The target was N-formylglutamate amidohydrolase from Actinomycetes.

Target sequence: MVFHVLPGDPGSPVILHVPHASRELTERARAGLLVDDAELSDELDNLTDAHTDLIALRAAGGSPVRPWTFANGLSRLVVDPERFPDEREEMRAAGMGAVYTHGYAGRRLRASADDQALIDEHFHPYGKAISDLVTERLAATGRAVIVDVHSYPTLRLPYELHGDGPRPQICLGADDFHTPPALLDEARTAFAGYETAVNTPFAGAYIPLTHHGRDEAVTALMVEIRRDTYMTEPAGPPHEGLGEIADALTALIAAVQPPHRADAKHAAGAPSRCRRPAP

Starting minibinder sequence: MDDLAAEIFEMLREEFGSGNFIRILPKVQKLSDEELEEVIRRVRKLAEESGGPRAIIYKLVLEMLELERRRR

All structures and binding effects described here were computed, and experiments would be needed to confirm them.

## Design 1: R23→K

R23, in the binder's second helix, lay against target H4 and formed a salt bridge with target E24. Replacing it with lysine left predicted affinity essentially unchanged. K23 kept the H4 contact but not the salt bridge, suggesting that this charge pair contributed little. The starting design remained the current lead.

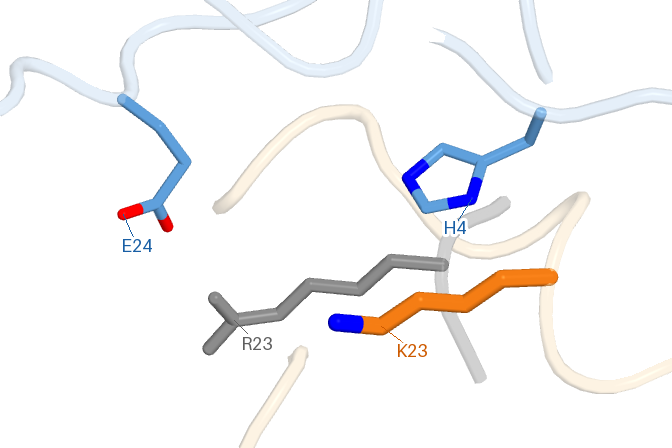
R23→K near target H4 and E24, with the old side chain in gray, the new one in orange and target residues in blue. The close-ups each come from a single predicted structure, whose polar contacts are dashed; only those that persist from model to model count as bonds in the text.

## Design 2: L67→D/R71→F

Near the end of the binder's fourth helix, L67 touched target G61, and R71 pressed against the similarly charged target R66. Predicted affinity increased greatly, and this design became the current lead.

D67 still touched G61, while F71 contacted both G61 and R66. Binder R70 gained a hydrogen bond to the G61 backbone and binder I56 reached target E240, although binder N20 and R23 lost contacts. Relief of charge repulsion near R66 was a plausible cause, but the two substitutions were not separated.

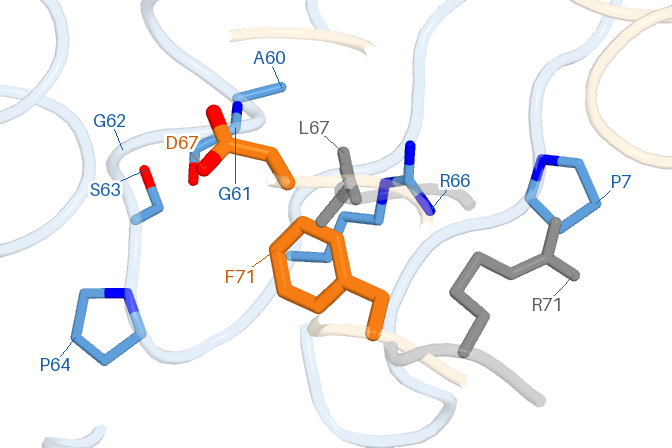
L67→D/R71→F near target G61, S63 and R66.

## Design 3: I56→Q

Binder I56, in the fourth helix, rested on target H239 and E240. Predicted affinity decreased with glutamine, which made no stable target contact. The flexible, polar side chain probably fitted this loop less well than branched, nonpolar isoleucine. The substitution was discarded.

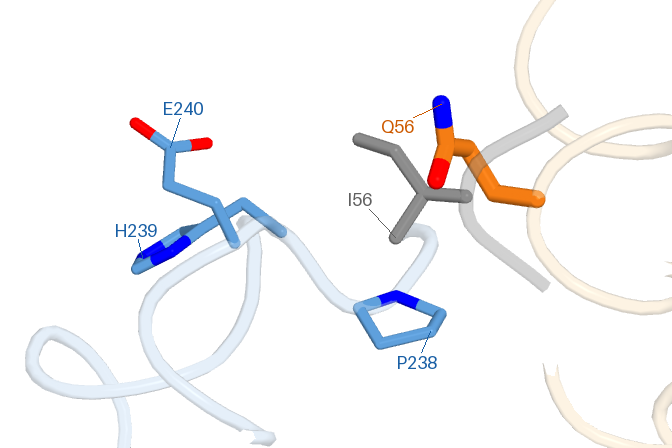
I56→Q beside target P238, H239 and E240.

## Design 4: Q29→H/M64→L

Binder Q29, in the second helix, only grazed target L6, P7 and R66, whereas M64, in the fourth, packed against target L54 and L57. A large decrease in predicted affinity followed, and neither substitution was kept.

H29 brushed only L6, L64 touched L57 but not L54, and binder E68 lost its salt bridge to R66. Leucine may have lacked the reach to span this hydrophobic patch, although it was not tested alone.

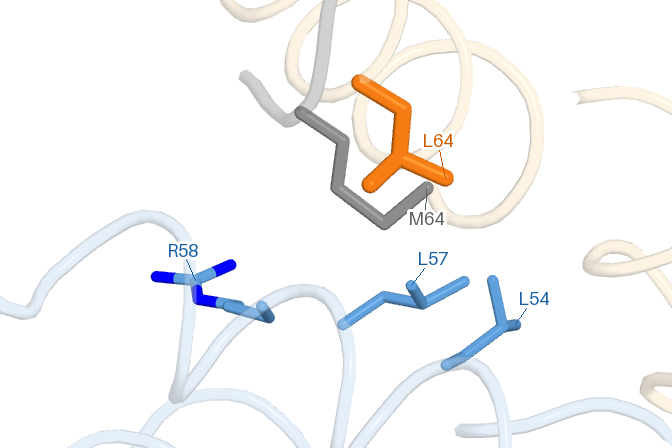
M64→L against target L54, L57 and R58.

## Design 5: D67→Q

In the current lead, binder D67 sat against target G61. Glutamine decreased predicted affinity sharply and was rejected. It made only marginal contact with G61, and the hydrogen bond from binder R70 to that residue's backbone disappeared. A short, acidic side chain may have better suited this close approach near the positive target R66.

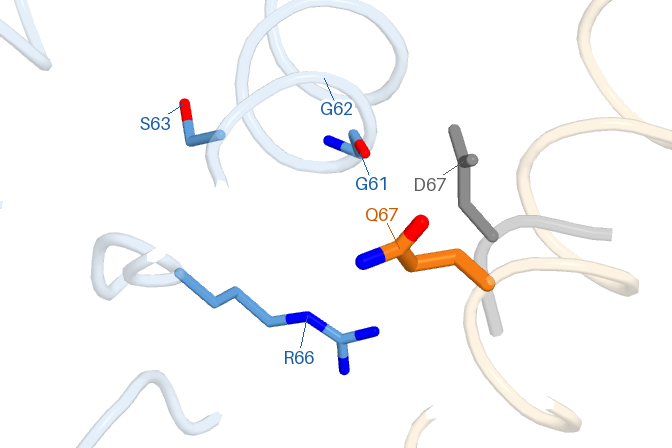
D67→Q near target G61, G62 and R66.

## Design 6: F21→Q/L60→Y

Binder F21, in the second helix, packed against target L54 and L57, while L60, in the fourth, contacted target R58 and L242. Predicted affinity decreased greatly, and the pair was dropped. The binder could not be placed reliably on the target, so no new contacts could be assigned. Loss of the ring at 21 or crowding at 60 could have been responsible.

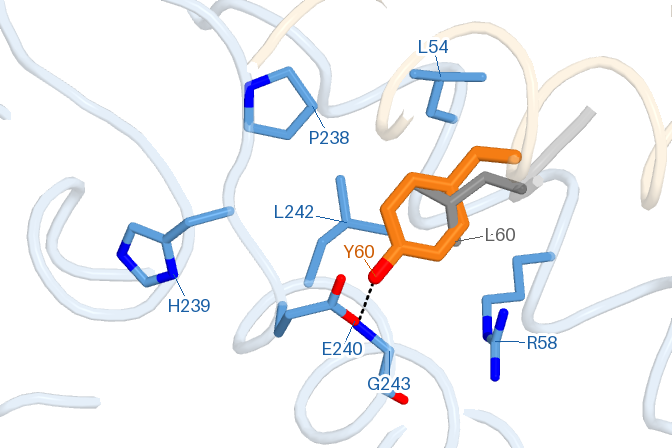
L60→Y among target L54, R58 and L242.

## Design 7: E63→H

E63, in the binder's fourth helix, formed a salt bridge with target R58. With histidine in its place, predicted affinity showed a large decrease, and glutamate was retained. H63 found no steady partner, and binder R70 lost its hydrogen bond to target G61. In this setting, the salt bridge apparently was given up with nothing to replace it.

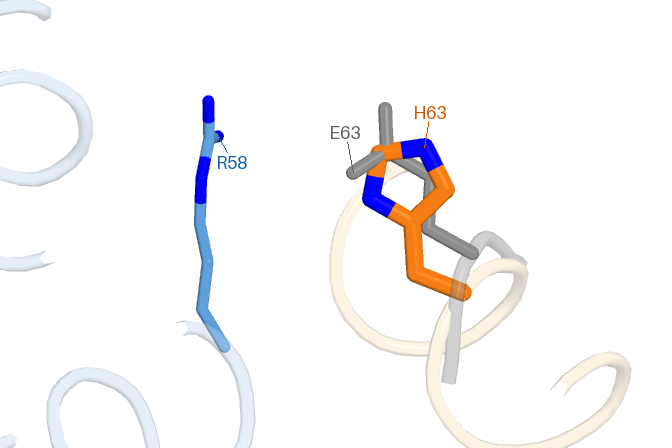
E63→H opposite target R58.

## Design 8: L60→N

Binder L60 made packing contacts with target R58 and L242. Asparagine increased predicted affinity, giving a new current lead. N60 packed against target L54 and hydrogen-bonded to R58, and binder E63 now also lay against R58. A compact amide probably suited this boundary between nonpolar and charged surface, since it could accept a hydrogen bond from arginine, which leucine could not.

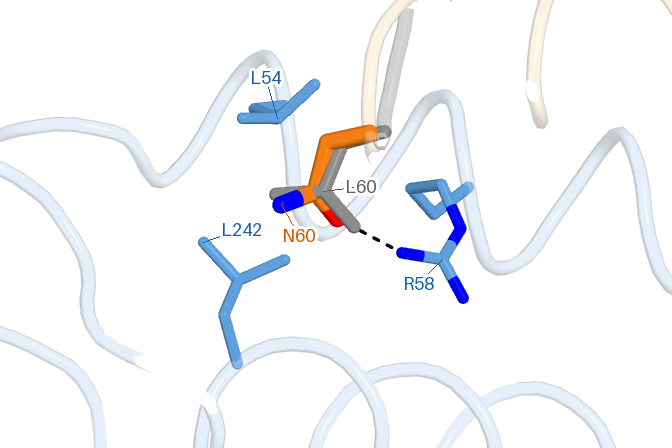
L60→N near target L54, R58 and L242.

## Design 9: D67→N/F71→S

Binder D67 contacted target G61, and F71 covered target G61 and R66. The predicted decrease in affinity was large, so both original residues stayed. No reliable binding orientation emerged. Removing the negative charge and the aromatic ring together may have left this end of the helix poorly anchored, but their shares could not be resolved.

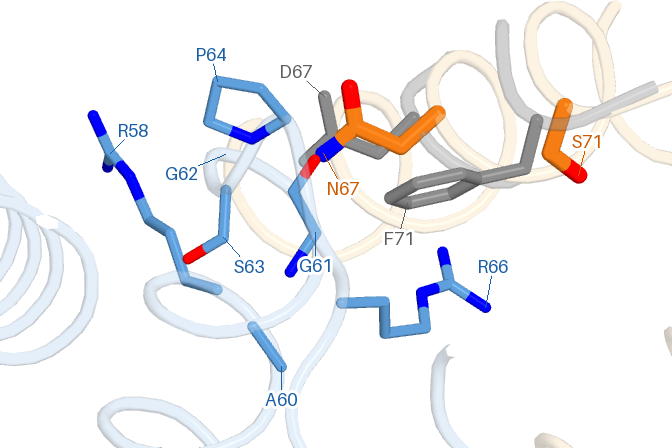
D67→N/F71→S near target G61, S63 and R66.

## Design 10: R13→K/N20→A/F21→Y/E49→D

Binder R13 and E49, in the first and third helices, had no persistent target contacts. Loop residue N20 and the adjacent F21 each hydrogen-bonded to target D53 through the backbone. Predicted affinity increased, and all four substitutions entered the current lead.

Y21 preserved its backbone bond and packed against target D53 and L54, whereas A20 only skimmed D53. K13 and D49 stayed clear of the target. Tyrosine's polar-tipped ring may have suited this mixed surface, though its effect was not isolated.

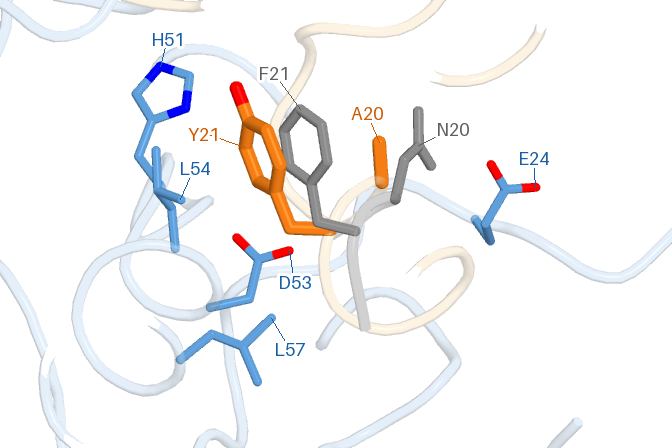
N20→A/F21→Y near target H51, D53 and L54.

## Design 11: A20→S/F71→L

Binder A20 lightly touched target D53, and F71 lay on target G61 and R66. This combination decreased predicted affinity and was not carried forward. S20 behaved much like alanine, while L71 only grazed target G61, S63 and R66. The weaker packing pointed to position 71, where a flat ring probably fitted arginine better, but a contribution from serine remained possible.

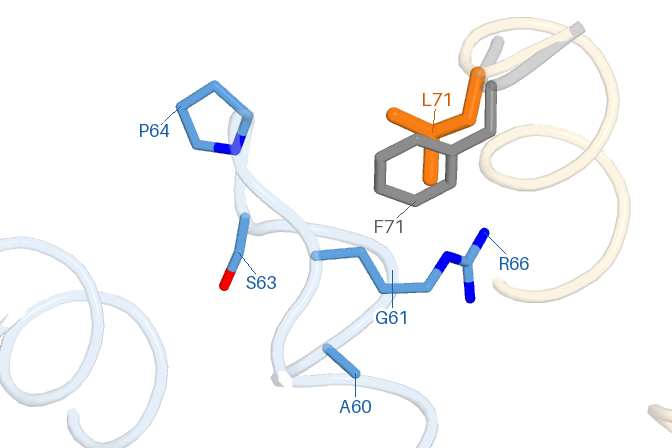
F71→L beside target G61, S63 and R66.

## Design 12: P53→R/R70→A

Toward opposite ends of the binder's fourth helix, P53 packed against target P237 and R70 hydrogen-bonded to the target G61 backbone. Predicted affinity decreased steeply, leaving the current lead in place.

R53 touched target T232 as well as P237, while A70 had no stable contact. The lost hydrogen bond may have mattered in this setting, or arginine may have been a poor replacement for a rigid proline near the start of the helix.

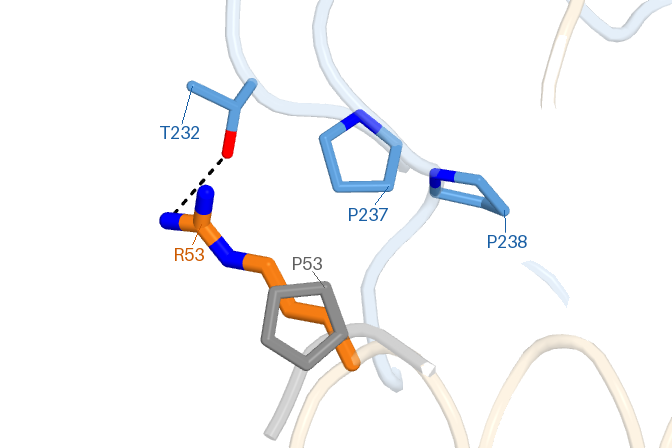
P53→R near target T232, P237 and P238.

## Design 13: R23→K/L25→M/E63→H/R70→A

In the binder's second helix, R23 formed a salt bridge with target E24, and L25 contacted target L6 and L57. In the fourth, E63 lay against target R58, and R70 bonded to the target G61 backbone. Together, the substitutions increased predicted affinity, and the design became the current lead.

K23 kept the salt bridge and touched target H4, M25 retained both leucine contacts, and H63 packed against and hydrogen-bonded to R58. A70 made no steady contact. Nearby packing shifted, with binder M64 gaining target L54 and binder F71 losing G61.

Histidine at 63 had been unfavorable in design 7, so its effect seemed to depend on its surroundings, possibly the neighboring N60. Alanine at 70 was also tolerated here, but no single substitution could be credited with the increase.

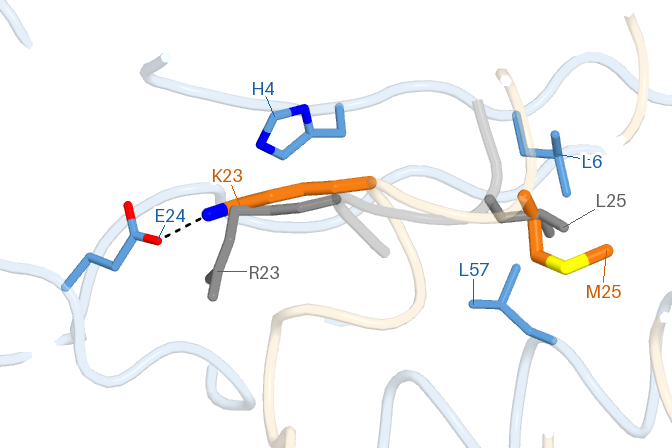
R23→K/L25→M near target H4, L6, E24 and L57.

## Design 14: A6→R/Q29→H

Binder A6, in the first helix, had no lasting target contact, while Q29 now rested on target L6. Predicted affinity held about level, and the current lead was retained.

R6 stayed off the target, and H29 preserved the L6 contact. Binder E15 and F16 lost some packing without an evident penalty. The tolerance of H29 suggested that M64→L had caused the decrease in design 4, although the backgrounds differed.

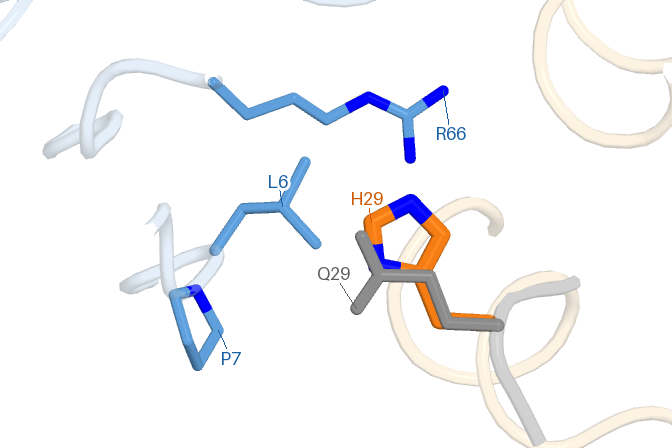
Q29→H near target L6, P7 and R66.

## Design 15: S18→Y/Y21→I/E68→W/F71→D

Binder loop residue S18 hydrogen-bonded to the backbone of target A21 and H51 and packed against A50 and H51. Binder Y21 contacted target D53 and L54, while E68 formed a salt bridge with target R66 and F71 lay against it. A large decrease in predicted affinity resulted, and the set was discarded.

Y18 traded serine's hydrogen bonds for one to the target A235 backbone, and I21 touched target L54 and L57 but lost the backbone bond to D53. W68 bonded to the L57 backbone and packed on target G61 and R66, while D71 formed a salt bridge with R66. These new contacts may not have compensated for the disrupted hydrogen bonding around the binder loop.

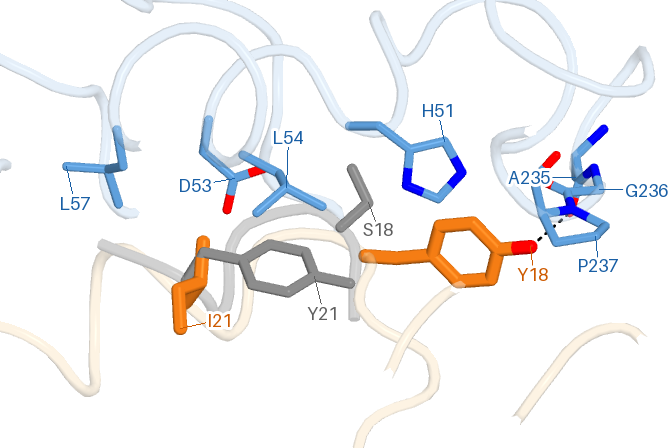
S18→Y/Y21→I near target H51, D53, L54 and A235.

## Design 16: S18→L/F71→W

Binder S18 supplied hydrogen bonds to the backbone of target A21 and H51, and F71 packed against target R66. Predicted affinity decreased, so neither substitution was adopted.

W71 maintained the R66 contact. L18 touched target R23, A50, H51 and A235 but lacked serine's hydrogen bonds, and binder G19 lost its backbone bonds to target A21 and D53. As in design 15, a bulky residue at 18 probably disturbed the loop, though an effect of tryptophan could not be excluded.

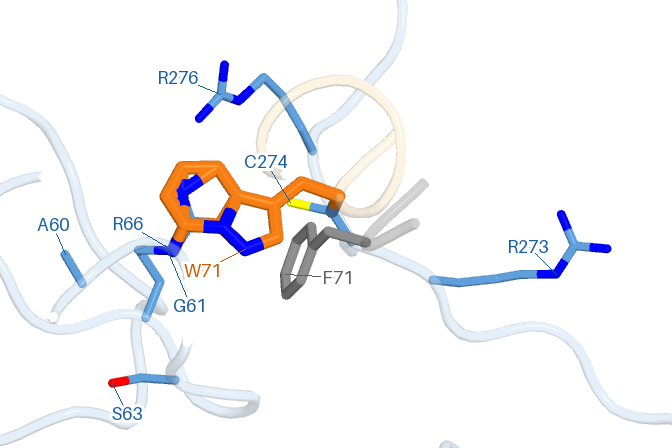
F71→W near target G61, S63 and R66.

## Design 17: P26→A/I56→Q

Binder P26, in the second helix, contacted target L6, and I56 now lay on target P238 and H239. There was no appreciable change in predicted affinity, and the current lead stood.

Both replacements touched the target only lightly. Binder I22 gained contact with L6 as M25 lost it. The contacts did not explain why I56→Q was tolerated here but not in design 3.

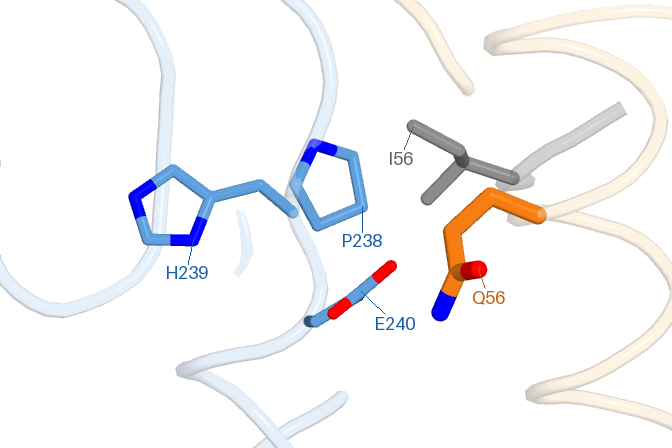
I56→Q beside target P238, H239 and E240.

## Final design and target preferences

Design 13 was the best overall, with a confidently modelled interface and a large increase in predicted affinity over the start. It carried R13→K/N20→A/F21→Y/R23→K/L25→M/E49→D/L60→N/E63→H/L67→D/R70→A/R71→F.

Final sequence: MDDLAAEIFEMLKEEFGSGAYIKIMPKVQKLSDEELEEVIRRVRKLAEDSGGPRAIIYKNVLHMLEDERAFR

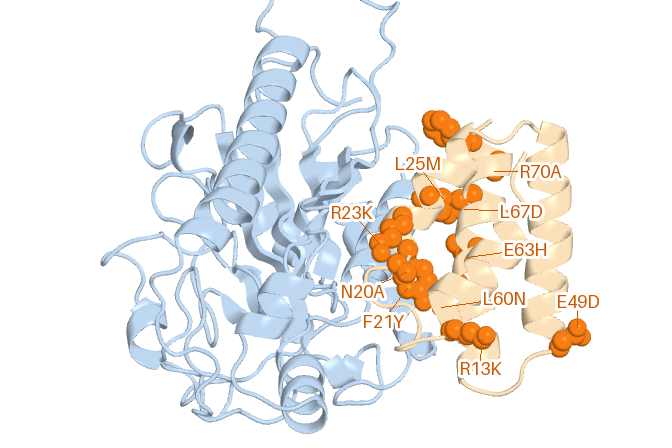
The final complex, with the target in pale blue, the binder in pale orange and side chains that differ from the start as orange spheres.

The predictions favored nonpolar coverage of target L6, L54 and L57, supplied by binder I22, M25, M64 and an aromatic residue at 21. Binder F16, P53, I56 and I57 covered the target loop from G236 to H239. They also favored keeping serine at binder position 18, where it and the backbone of residues 19–21 hydrogen-bonded to target A21, H51 and D53.

At target R58, the preferred partners were a small amide at binder position 60 and, in the final setting, histidine at 63. Around target G61 and R66, the predictions favored aspartate at 67, glutamate at 68 and phenylalanine at 71. Binder position 23 accepted either arginine or lysine, and position 29 either glutamine or histidine.

Changes to avoid, according to the predictions, included glutamine at 67 and, on less direct evidence from combined substitutions, bulky residues at 18, arginine at 53, leucine at 64, and a positive or nonaromatic side chain at 71.